Designing a minibinder against a Janus kinase and microtubule-interacting protein

A lone phenylalanine stands out in this site, an aromatic ring on a helical stretch rich in alanine, leucine and acidic residues. It belongs to the target, a Janus kinase and microtubule-interacting protein C-terminal domain-containing protein from Otophysi, possibly a single domain of it. All structures and outcomes here come from a structure prediction model, and real binding may differ.

Target sequence: MDTDDNQRLKRYLETSHCQIVQQMEDTGQPDVSPCLFPLTASAAAQKAVTEDAFLDALQKQQMKLEDSNCLLAELARIEQDLRERLHIQEERRRELERVRQEENRLRWRNLCFLILNQRTTK

Starting binder sequence: RRRLRRRVRRYLQARQEVRKAIRVLVKAVTDNGPKTPKETMKAKKAFKKWNKFLLYLHDLAKEARNEEFKRMLRQMARRMLRIRELLIRLLP

The binder has 92 residues in three helices. At the start, helix 1 covers that phenylalanine, target F54, and reaches target E74. Helix 2 follows the target from Y12 to T27, while helix 3 lies along target L71 to L86 and also meets L13 and H17. Each variant changes the template, meaning the best design so far.

L90N with L91D is predicted to destabilize the complex. In the template, binder L90 rests against target L82, R85 and L86, and binder L91 against target N6, L9 and K10. The variant yields no reliable pose, so its contacts cannot be read. Polar side chains probably suit these largely nonpolar surfaces poorly, though either change could be responsible.

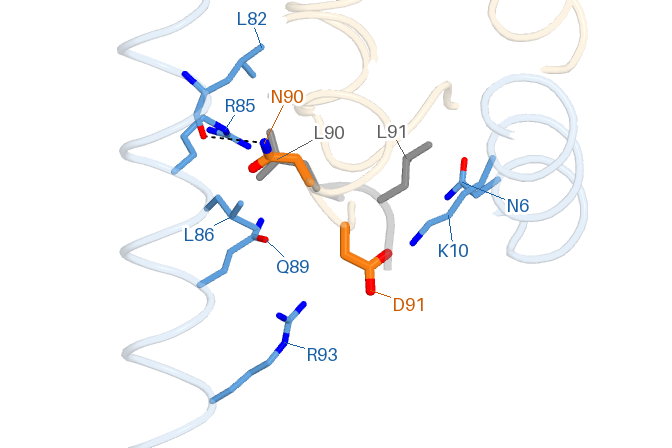
L90N and L91D near target N6, K10, L82, R85 and L86, with old side chains gray, new ones orange and target residues blue. Only one of the repeated predictions is pictured each time, with dashes for its possible hydrogen bonds; a bond that most other predictions lack is treated as absent in the text.

L55I leaves predicted affinity about where it was. The binder's leucine contacts target I20 and Q23, whereas isoleucine only grazes Q23. Branching nearer the backbone seems to shorten its reach at little cost, and the template keeps leucine.

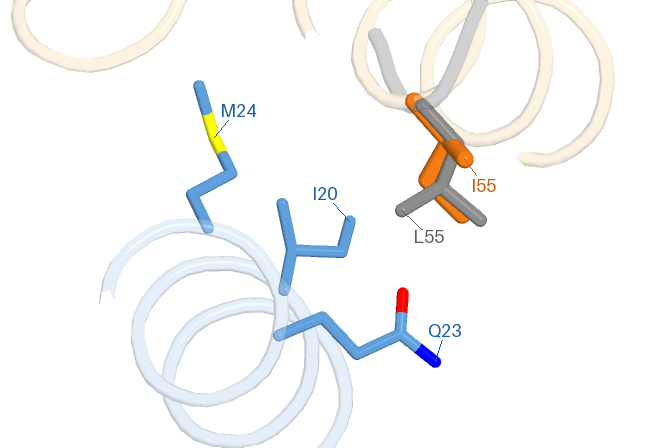
L55I with target I20, Q23 and M24.

Combining V8A and L12E brings no clear predicted gain or loss. Alanine gives up the valine's hold on target F54 and A57, and glutamate leaves target Q61 to sit near the like charge of D67. Both look unfavorable, but binder Y11 and M72 find new contacts with target S68, which may compensate. Neither change is kept.

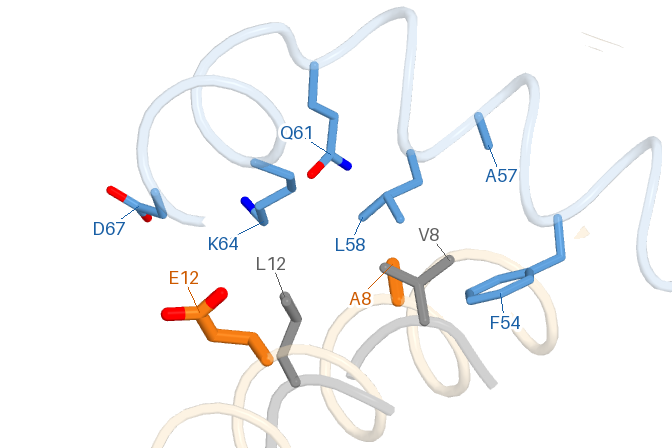
V8A and L12E with target F54, A57, Q61 and D67.

With F47R, predicted stability is essentially unchanged. The binder's phenylalanine lies against target Y12 and L13, while arginine lies against Y12 and S16 and hydrogen-bonds to both. Polar bonds appear to make up for the lost ring contact, without improving on the template.

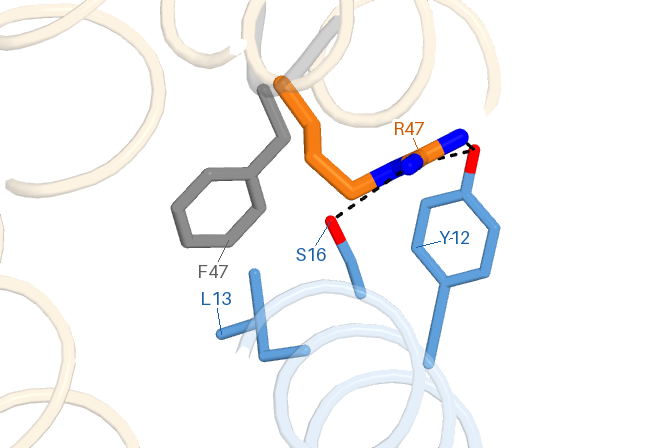
F47R with target Y12, L13 and S16.

F69W is also expected to have little effect on affinity. Phenylalanine touches target L58, Q59 and Q62, and the larger tryptophan sits against F54, L55 and L58. Its surroundings are more hydrophobic, but binder R7 loses its salt bridge to target E51 and binder Y11 its hydrogen bond to target Q62. The trade may be even, and phenylalanine stays.

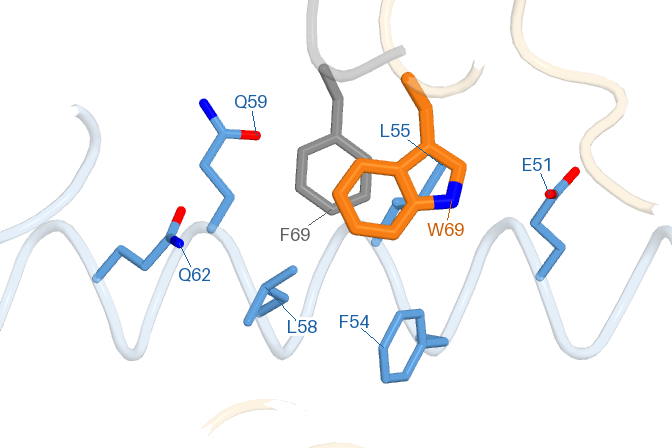
F69W with target F54, L55, L58, Q59 and Q62.

For K62R, the prediction is neutral. Both side chains lean on target T27 and hydrogen-bond to its backbone, so either long, basic residue seems able to do the job. Lysine remains.

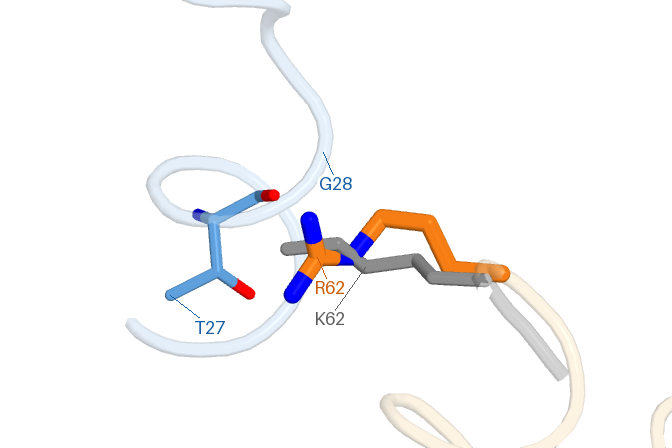
K62R with target T27 and G28.

R15E together with E68R is predicted to stabilize the complex. Binder position 15 gives up its salt bridge to target D67 but still touches L71. Position 68, previously against target M63, now forms salt bridges with D52 and D56 and contacts target L55. The pose shifts too, bringing binder Y11 onto target F54 and binder L12 onto target L58. Arginine beside paired aspartates is a plausible source of the gain, but the changes are not tested separately. Both enter the template.

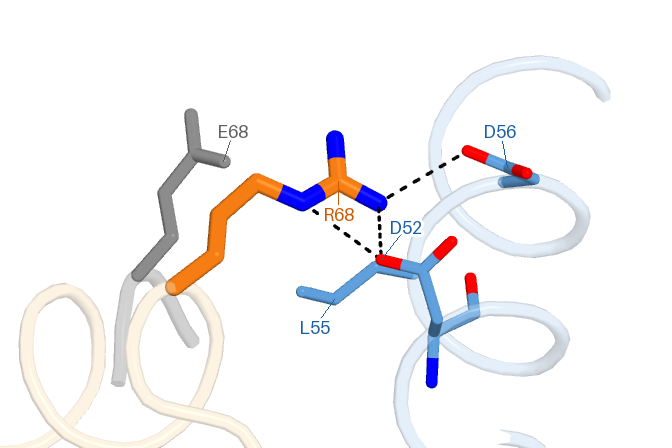
E68R with target D52, L55 and D56, the old binder laid onto the new pose.

Predicted affinity falls with L73Y. The binder's leucine has no lasting contact with the target, whereas tyrosine reaches target L55. Meanwhile binder Y11 leaves target F54, and hydrogen bonds from binder N51 to target S16 and binder E63 to target K47 disappear. The larger ring may disturb neighboring packing more than its own contact is worth, and it is dropped.

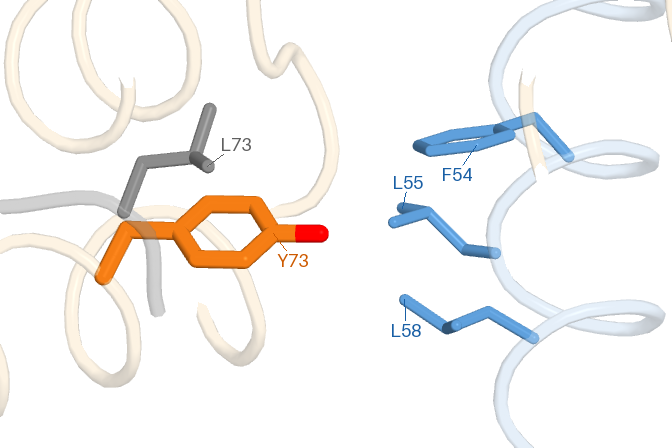
L73Y with target F54, L55 and L58.

The pair K44Y and F47I gives a predicted loss. Binder K44 lies along target L9 and Y12, while tyrosine contacts L9, K10 and L13. Binder F47, which in this template touches target L13 and S16, keeps only L13 as isoleucine. Farther away, binder L12 parts from target L58. The new shapes may seat helix 2 less well, but neither can be blamed alone, and both are discarded.

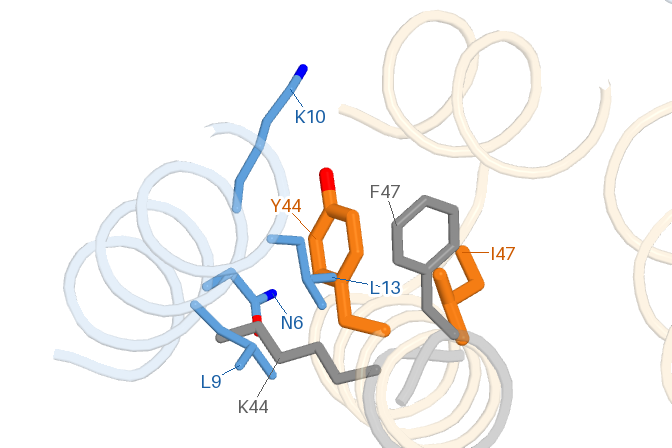
K44Y and F47I with target L9, K10 and L13, the old binder laid onto the new pose.

L4K plus R23K is expected to reduce affinity. Lysine at binder position 4 keeps the leucine's contacts with target A53, F54 and A57, though it brings a charge to a nonpolar patch. At position 23, the shorter lysine loses arginine's salt bridge to target E74. Binder Y11 and L12 also slip off target F54 and L58. Either change could loosen helix 1, and the template stands.

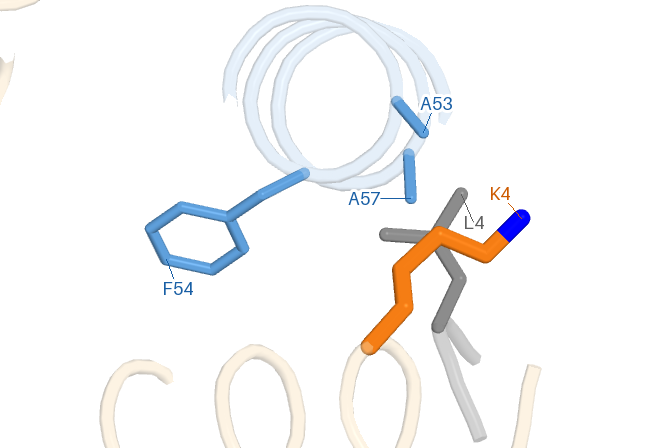
L4K with target A53, F54 and A57.

M72Y produces a predicted gain. The binder's methionine touches only target L55. Tyrosine keeps that contact, extends to target L58 and L72, and hydrogen-bonds to Q62. This single change suggests a good chemical match, with a broad ring for the leucines and a hydroxyl for the glutamine beside them. Y72 joins the template.

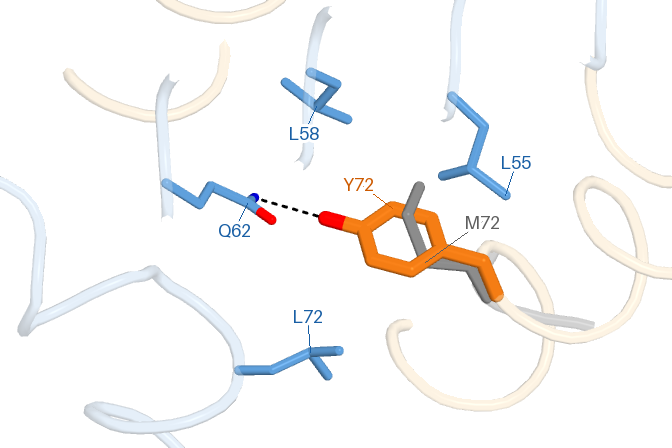
M72Y with target L55, L58, Q62 and L72.

T40R makes little difference to predicted affinity. Threonine only brushes target M1 and L9, while arginine lies against D5 and L9, forms a salt bridge with D5 and hydrogen-bonds to N6. Such bonds near the target's chain end may be too exposed to add much, and binder I88 also loses contact with target K10. The change is not adopted.

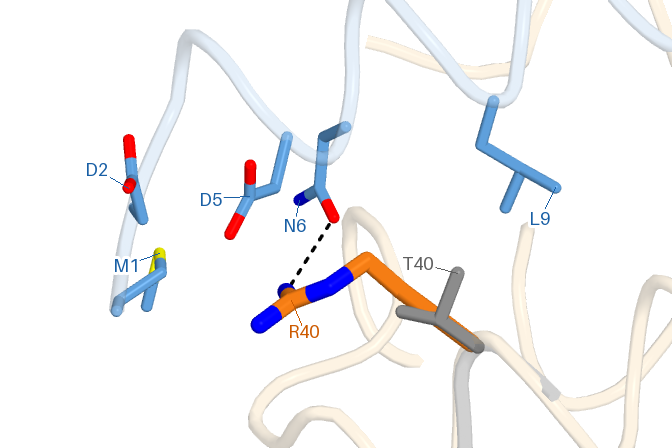
T40R with target M1, D5, N6 and L9.

When P34L and R65E are made together, predicted affinity holds level. Leucine touches target L9 just as proline does. Glutamate retains arginine's contacts with target K47 and A48 and its backbone hydrogen bond to E51, and adds A44. A bond made by the binder's backbone needs no particular side chain, which may explain why reversing the charge is tolerated. The template is unaltered.

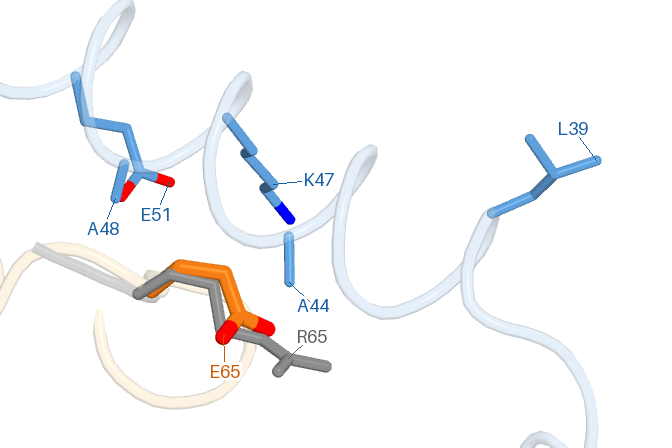
R65E with target A44, K47, A48 and E51.

K62R returns alongside L91I, with no appreciable shift in predicted stability. Arginine again reproduces lysine's contacts with target T27. Isoleucine at binder position 91 exchanges target L9 for N6 while keeping its contact and backbone hydrogen bond with K10. These conservative changes seem to preserve what matters, and neither is carried forward.

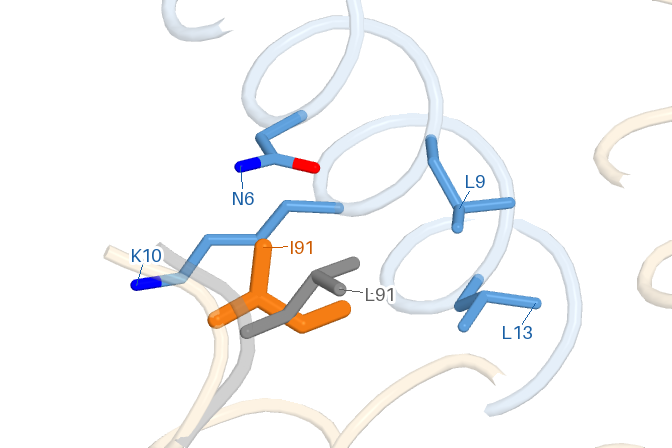
L91I with target N6, L9 and K10.

R7M with K44I is predicted to destabilize the complex severely. Binder R7 rests on target F54, but methionine makes no consistent contact. Isoleucine at position 44 keeps target Y12 and loses L9. Binder Y11 also comes away from target F54 and L58, and binder L12 from target Q61. Helix 1 appears to lose much of its grip, although the pairing hides which change causes this. Both are rejected.

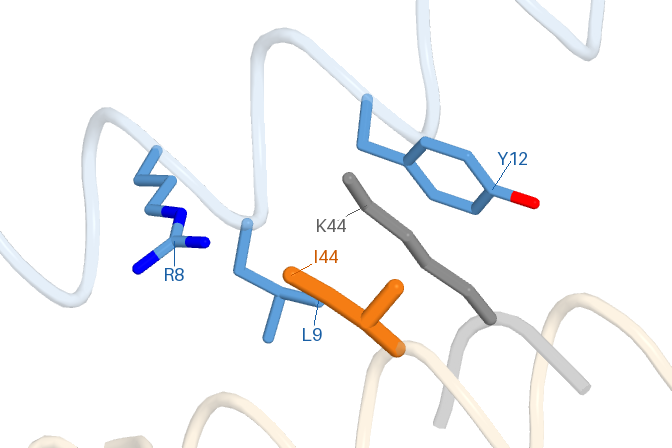
K44I with target R8, L9 and Y12.

M76V is predicted to be roughly neutral. The binder's methionine spans target L71, L72 and L75, while the smaller valine reaches only L71 and L72. Binder R79, M80 and I83 also cover L75 in the template, which may make that contact dispensable. Methionine is retained.

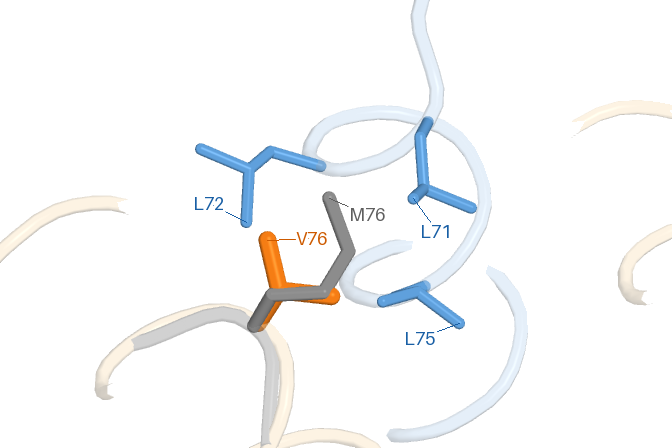
M76V with target L71, L72 and L75.

The best design overall carries R15E, E68R and M72Y. It shows a large predicted gain over the start, and its modelled interface is confident.

Final binder sequence: RRRLRRRVRRYLQAEQEVRKAIRVLVKAVTDNGPKTPKETMKAKKAFKKWNKFLLYLHDLAKEARNERFKRYLRQMARRMLRIRELLIRLLP

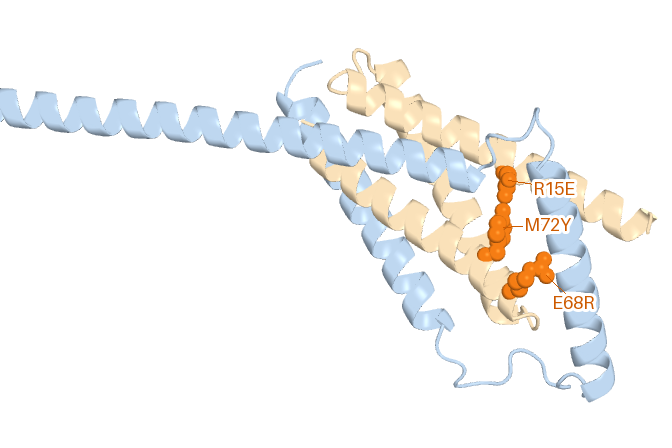
The whole final complex, with the target pale blue, the binder pale orange and side chains that differ from the start as orange spheres.

The predictions favor a binder that covers the hydrophobic surface of target F54, L55 and L58 and complements its polar rim. Tyrosine at binder position 72 has the clearest support, contacting leucines while bonding to target Q62. Arginine at 68, facing target D52 and D56, is favored in combination with glutamate at 15. Binder L4, R7, V8, Y11, L12 and F69 complete the cover, and R19 and R23 pair with target E74.

Along helix 3, the modelled interface uses nonpolar side chains at binder positions 76, 80, 83, 86, 87 and 90 against the target's leucine-rich stretch from L71 to L86. Binder I88 and L91 meet the target around K10, and leucine or isoleucine appears to serve at 91. The tested alternatives at 40, 55, 62, 65 and 76 leave predicted affinity about the same, as do the extra polar bonds from arginine at 47.

The predictions argue against tyrosine at binder position 73 and against making 90 and 91 polar together. They also favor keeping L4, R7, R23 and K44, with the caveat that each is replaced only as part of a pair. New contacts alone do not ensure a predicted gain, and several predicted losses coincide with binder Y11 or L12 leaving target F54 or L58, so that packing is worth checking after any change.